# Mutating a minibinder against a TPM domain-containing protein

The surface at issue on this TPM domain-containing protein comprises one face of a helix, the loop that follows it and a short neighboring segment from later in the chain. It mixes acidic and basic side chains with a few hydrophobic ones.

Target sequence: MSIKRIARHLVQHHWRAKQIFPPAVLARIEQAIRQGEATHSGQVRFVVEGALDGAPLFRNQPARERALDVFSQLRIWDTAHNNGVLIYLLLADRDVEIVADRGIHAKVGGEGWESICRAMEAEFASGKFERGVIGGIAAVSRELSRHFPPQGPHANELPDAPLVM

Starting minibinder, 73 residues: MRELTPEERAEFDRLYDEFEAKRGRLRPGVRAVYVSRSKEPDENGRIVLRVYLIDENGENREITLDELEALVA

Structure prediction before any mutation:
């Protein structure tokens, strides 16, 4: 029933995401993204949103659809080899979604990403948000390194800094 | 690795603005849509931005901006 979900999102404040992901945690997450990027030619972005509001909330938008909107809005599609990957956390639902551009999705498949998401969500259920995110970044980086190894001088096509929405 | 020309970048920005305007007006319950670069240049040697719809089976289907407009409320 979406009424309970809507109520949960309405009472969740966006500053809670900043409490769980303070600057020191975001810096370690950014470093994990940078370290992974040394092993592949793809691009990883982490985004956390505290809760939905407005039209997405009242139409009960699923976290996966929201992640696709965020993927588009942040131009994660803007990579030369279609190898951008978004790791999106909707905190009010403790729901993580991984959206991969066509290049890496074709090689990993939906089940590969789903396995990573489940491992992250298990960590979140135990209150271990930083560990879950860093573990997920490491897992995504391993998939990228298998299919998109470094190819000469590295150009950073997407920002490494996490985004709190 | 081939970078976009300034002309290609300008066209990407223009097409993306049109896509985003339509996406913001999609009917409630409408499917997931997104954009992605073409894998290969078109017949004119240009890298282009394409629009995709994800169907109920999770399969990507390329659509036109006119098709996207048909999904607008």
């Amino acid at each position: 029933m979406s009424i309970k979900r809507i109520a949960r999102h309405l009472v969740q404040h966006h500053w809670r995401a900043k409490q769980i992901f303070p600057p020191a945690v975001l810096a370690r997450i950014e470093q994990a993204i940078r370290q992974g990027e040394a092993t592949h030619s793809g691009q990883v972005r982490f985004v956390v949103e505290g809760a939905l509001d407005g039209a997405p909330l009242f139409r009960n938008q699923p976290a996966r659809e929201r992640a696709l909107d965020v993927f588009s809005q942040l131009r994660i599609w803007d990579t030369a080899h279609n190898n951008g990957v978004l790791i999106y956390l909707l905190l009010a639902d403790r729901d993580v979604e991984i959206v991969a551009d066509r290049g890496i999705h074709a090689k990993v498949g939906g089940e590969g990403w789903e396995s990573i998401c489940r491992a992250m969500e298990a960590e979140f259920a135990s209150g271990k948000f930083e560990r879950g995110v860093i573990g997920g970044i490491a897992a995504v980086s391993r998939e990228l390194s298998r299919h998109f190894p470094p190819q000469g001088p590295h150009a950073n096509e997407l920002p490494d800094a996490p985004l709190v929405m | 690795m081939r970078e976009l020309t300034p002309e290609e970048r300008a066209e990407f920005d223009r097409l993306y603005d049109e896509f985003e305007a339509k996406r913001g007006r999609l009917r409630p319950g409408v499917r997931a849509v997104y954009v992605s670069r073409s894998k290969e240049p078109d017949e004119n040697g240009r890298i282009v931005l394409r629009v995709y719809l994800i169907d109920e089976n999770g399969e990507n289907r390329e659509i036109t901006l006119d098709e996207l407009e048909a999904l607008v409320a």

All structures and binding effects here were computed, and only experiments could confirm them. At each step a script mutated the best design so far, the parent, and the variant was compared with it. The starting design could not be placed reliably on the target.

## Step 1: D13N and R37Q

The D13N/R37Q variant's predicted affinity for the target decreased. The mutations neutralized an acid in the binder's first helix and a base in its first strand. With neither parent nor variant reliably docked, no contact could explain the drop.

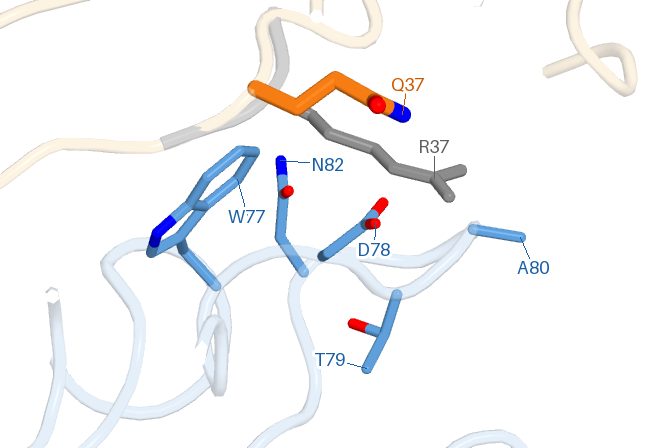
R37Q near target W77, D78 and T79, with the old side chain gray, the new one orange and target residues blue. These views use one predicted model apiece and draw its polar contacts as dashes; the description keeps to bonds found in a majority of the models.

## Step 2: M1S and Y16W

Against the target, M1S/Y16W was predicted to perform worse than the parent. It shortened the N-terminal side chain and enlarged an aromatic in the first helix, but the binding mode remained undefined.

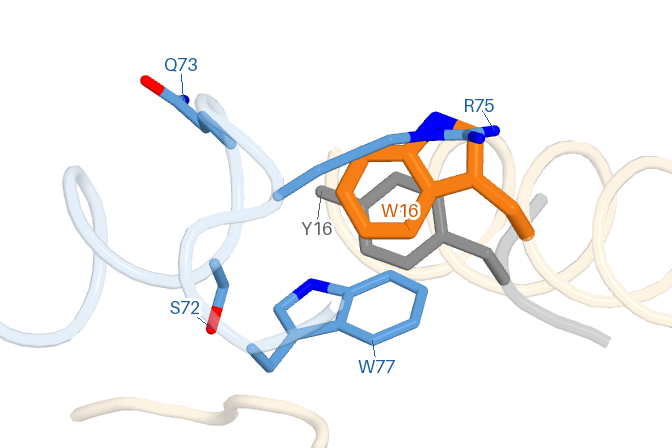
Y16W with target S72, Q73, R75 and W77.

## Step 3: R37T and Y52Q

The R37T/Y52Q variant performed worse than the parent in the modelling. A long base on the first strand and an aromatic on the second became smaller, neutral polar residues. Again there was no trustworthy interface to interpret.

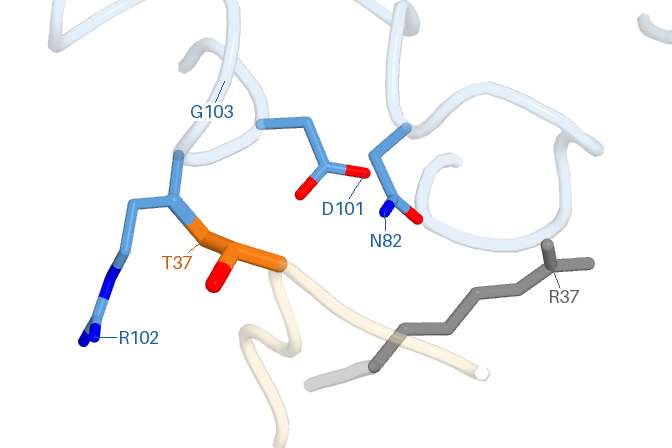
R37T with target N82, D101 and R102, the old binder superposed on the new pose.

## Step 4: F19E and N60D

With F19E and N60D, computed affinity fell. Both added negative charge, in the first helix and third strand respectively, and the first also removed a hydrophobic ring. Docking stayed too uncertain to reveal a cause.

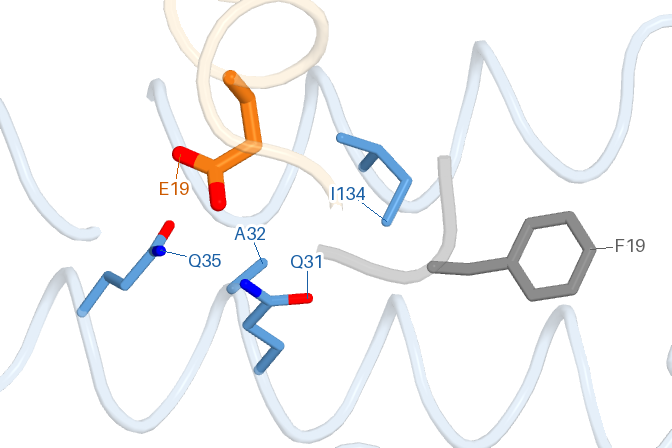
F19E with target Q31, A32, Q35 and I134, the old binder superposed on the new pose.

## Step 5: F12Y

F12Y was expected to do worse against the target than the parent. Adding a hydroxyl to this ring in the first helix left the placement unresolved, and the starting design remained the parent.

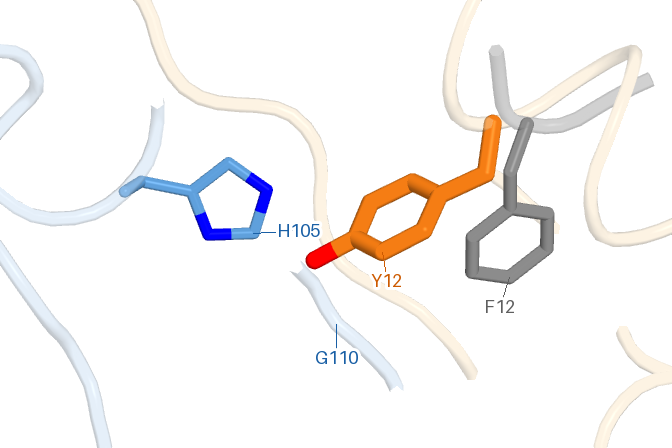
F12Y with target H105 and G110, the old binder superposed on the new pose.

## Step 6: F12L and R50E

The F12L/R50E variant performed far better than the parent in the predictions, and both mutations were carried forward. A defined interface appeared: binder L12 lay against target W77, and binder E50, on the second strand, formed a salt bridge with target R102.

Leucine offers a compact hydrophobic partner for an indole, and the charge reversal plausibly turned repulsion from R102 into attraction. Because the mutations arrived together, their contributions could not be separated.

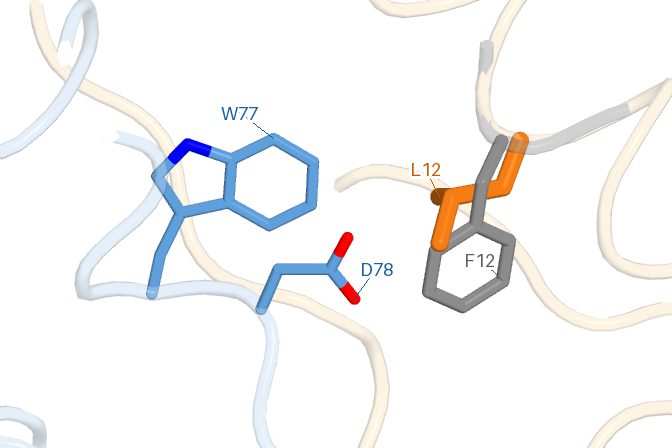
F12L with target W77 and D78.

## Step 7: L12F and E20D

Predicted affinity dropped sharply with L12F and E20D. The restored phenylalanine still met target W77, and binder D20, like the glutamate before it, only grazed target Q73. Binder Y16, Y52 and I54 even gained contacts, so the interface offered no clear explanation. Leucine may fit position 12 better, but the shortened acid in the same helix could also have mattered.

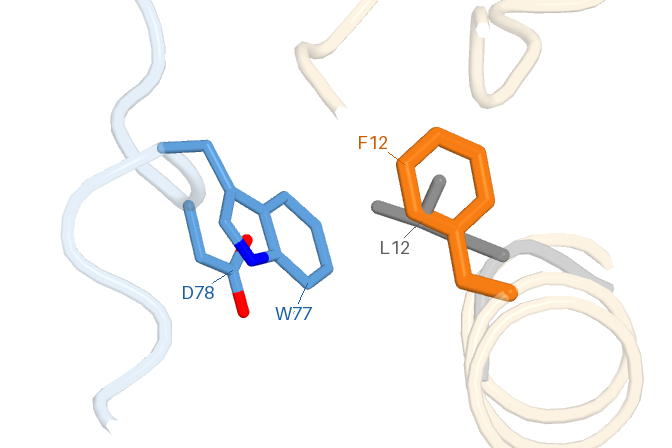
L12F with target W77 and D78.

## Step 8: D13Q and R23V

D13Q/R23V was predicted to perform far worse than the parent, and it no longer docked reliably. On the parent's first helix, D13 had paired with target R75, despite lying near the like-charged target D78, and R23 had paired with target D69. Neutral replacements cannot form these salt bridges, a likely reason for the decline.

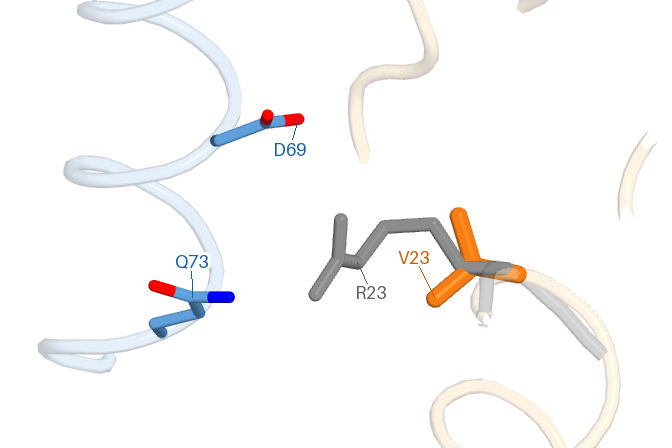
R23V with target D69 and Q73, the variant superposed on the earlier design's pose.

## Step 9: R23E and L49M

The R23E/L49M variant fared much worse than the parent in the calculations, with no dependable placement. An acid replaced the arginine that had paired with target D69, while flexible methionine replaced a second-strand leucine resting against target W77. Both substitutions at position 23 removed its positive charge, suggesting that the charge mattered, although neither was tested alone.

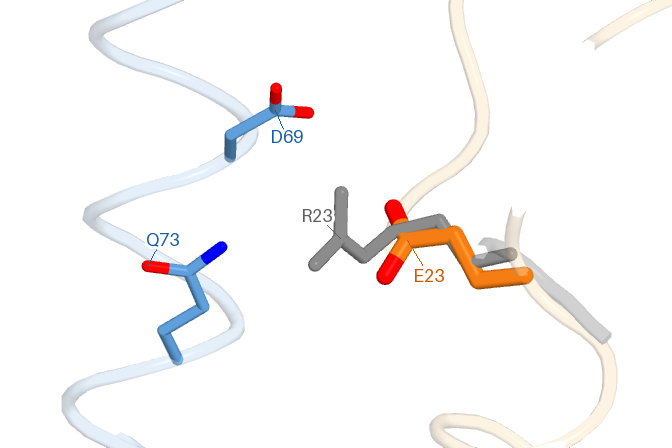
R23E with target D69 and Q73.

## Step 10: M1Q

M1Q increased the predicted affinity and joined the parent. The N-terminal methionine had only brushed target H81, whereas glutamine settled against it, and binder I54 gained contact with target L68. A polar amide may suit the exposed histidine, though the benefit could also have come from a small shift in the binder's seating.

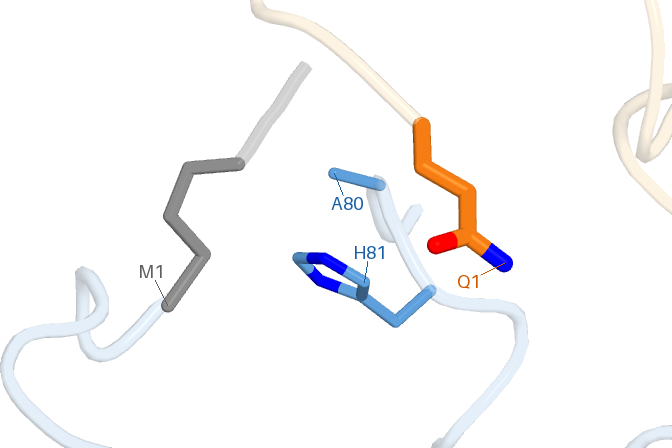
M1Q with target A80 and H81, the old binder superposed on the new pose.

## Step 11: Y34R

Against the target, Y34R was predicted to do far worse than the parent. The tyrosine, on the first strand, had covered target L68. Arginine found a hydrogen bond to the backbone of target A100 but brought its charge close to target R64, and neighboring binder V35 lost its backbone hydrogen bond to target S72. Lost packing and added repulsion apparently outweighed the new bond.

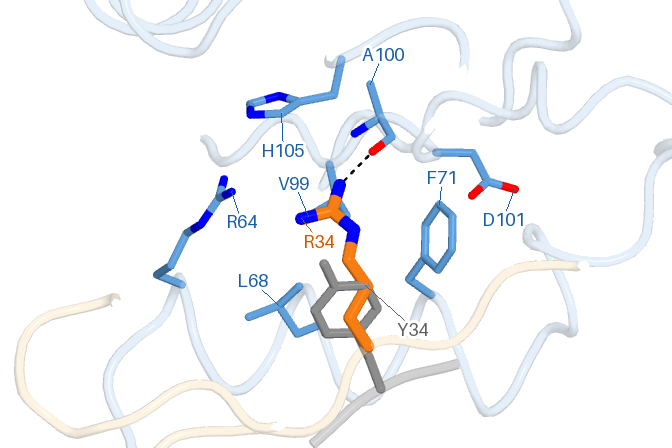
Y34R with target R64, L68 and A100.

## Step 12: R31I and E50D

The R31I/E50D variant performed worse than the parent in the modelling. Isoleucine, in a binder loop, gave up arginine's salt bridge to target E65 and kept only marginal contact. The shorter D50 retained the bridge to target R102 and nestled against it, while binder R37 lost its packing with target W77. Either loss could account for the result.

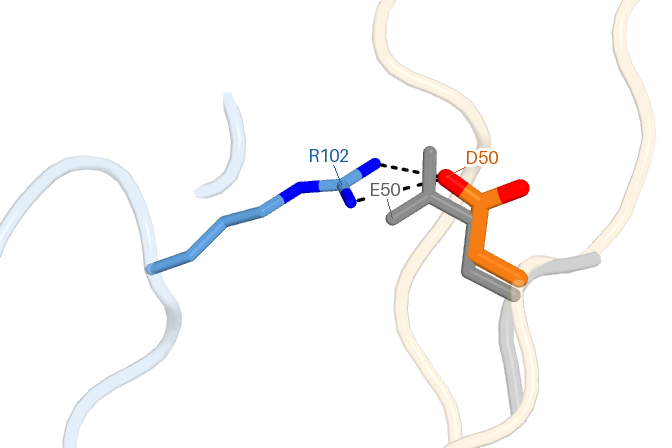
E50D with target R102.

## Step 13: S36T and R37H

Computed affinity decreased steeply with S36T and R37H, and the pose became uncertain. In the parent, S36 had hydrogen-bonded to target D101. Binder R37 had lain across target W77 and T79, formed a salt bridge with D78 and made backbone hydrogen bonds to N82 and R102. Histidine lacks arginine's reach and dependable charge, though threonine's added methyl may also have crowded the strand.

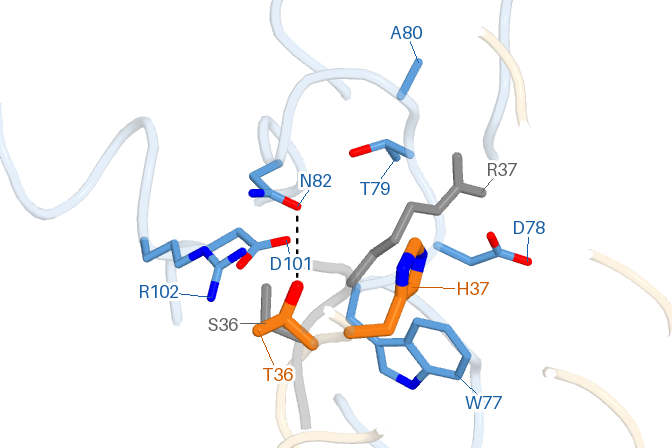
S36T and R37H with target W77, D78, T79, N82, D101 and R102.

## Step 14: R37E and I47L

R37E/I47L was expected to perform far worse than the parent, and it too lost a defined binding mode. Binder I47, in a loop, had made no persistent contact with the target. That left the charge reversal as the likelier cause, since it replaced target D78's salt-bridge partner with another acid.

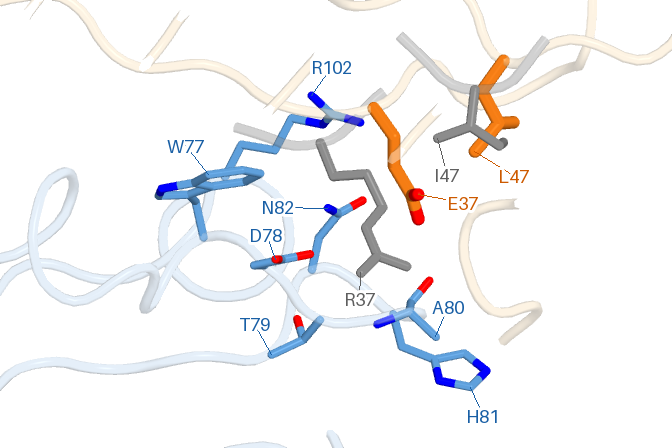
R37E and I47L with target W77, D78, T79 and N82, the variant superposed on the earlier design's pose.

## Step 15: L49N

The L49N variant performed far worse than the parent in the predictions. Leucine had supplied a hydrophobic surface for target W77, and changing it alone to a polar amide of similar size abolished reliable docking. This suggested a need for nonpolar packing here, whether against the indole or within the binder's own fold.

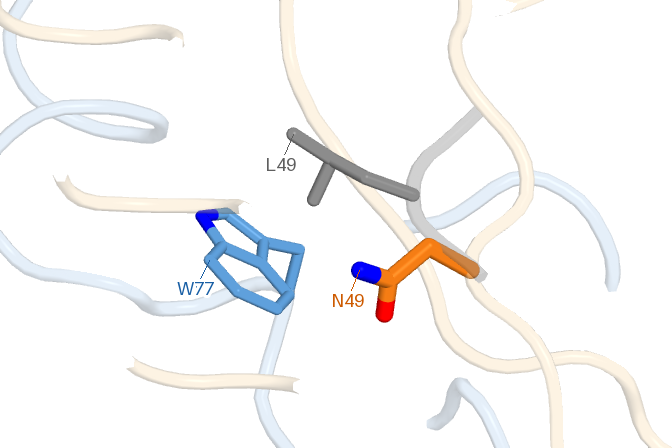
L49N with target W77.

## Step 16: G24A and K39M

Predicted affinity rose with G24A and K39M, and both were kept. In the loop after the first strand, lysine had scarcely reached target N82 and R102, whereas methionine lay against both, without bringing a positive charge toward the arginine. Binder position 24 had no lasting target contact before or after, but alanine may have steadied the first helix. Either mutation could have contributed.

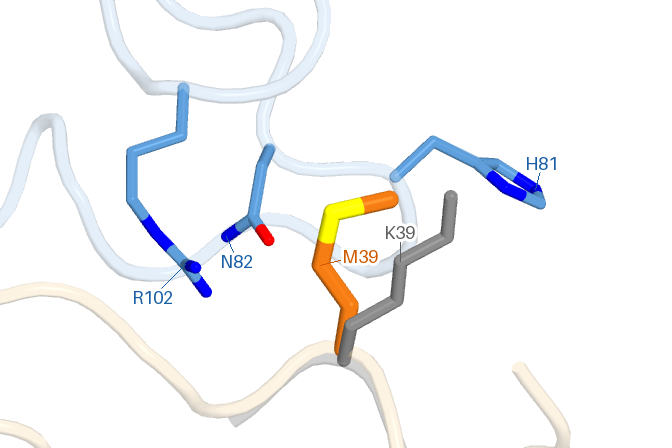
K39M with target H81, N82 and R102.

## Step 17: D17T and S36K

D17T/S36K was predicted to perform much worse than the parent. Binder position 17 lost its faint contact with target R75. Serine's hydrogen bonds to target D101 and R102 gave way to a lysine merely lying against R102. Binder Y16 also lost its packing with target S72, and binder R23 its bridge to target D69, as though the bulkier side chain had nudged the helix away, although D17T might have played a part.

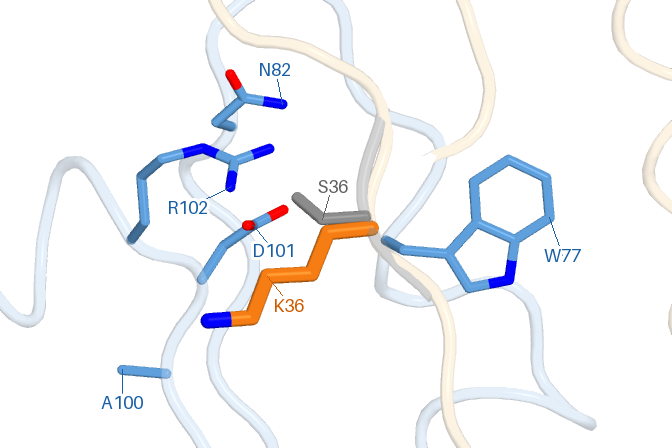
S36K with target W77, D101 and R102.

## The resulting design

The best design came from step 16 and carried M1Q, F12L, G24A, K39M and R50E. It had a confidently modelled interface and was predicted to bind far better than the start.

Final sequence: QRELTPEERAELDRLYDEFEAKRARLRPGVRAVYVSRSMEPDENGRIVLEVYLIDENGENREITLDELEALVA

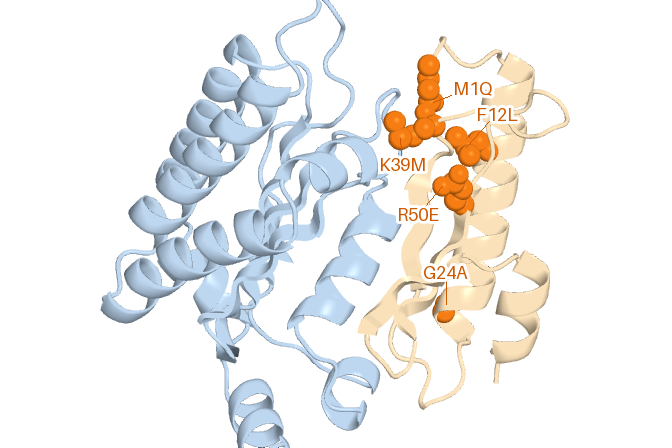
The final complex, with the target pale blue, the binder pale orange and side chains that differ from the start as orange spheres.

## What the target wants from a binder

The predictions favored hydrophobic cover for target W77, supplied by binder L12, Y16, V35, L49 and the stem of R37. Along the target's helix, binder Y34 covered L68, while Y16 and F19 rested against S72. The binder's first strand added hydrogen bonds through the backbone of V35 and R37 and through the small, polar S36.

Around this center, the models favored complementary charges: binder R31 opposite target E65, R23 opposite D69, D13 opposite R75, and R9 and R37 opposite D78. Target R102 was well served by an acid at binder position 50, with Y52 and an uncharged M39 alongside. Glutamine was preferred to methionine at the N-terminus.

The clearest changes to avoid, each tested alone, were arginine at binder position 34 and asparagine at 49. Paired mutations also argued, less directly, against enlarging S36, restoring phenylalanine at 12, or removing the charges at 13, 23, 31 and 37.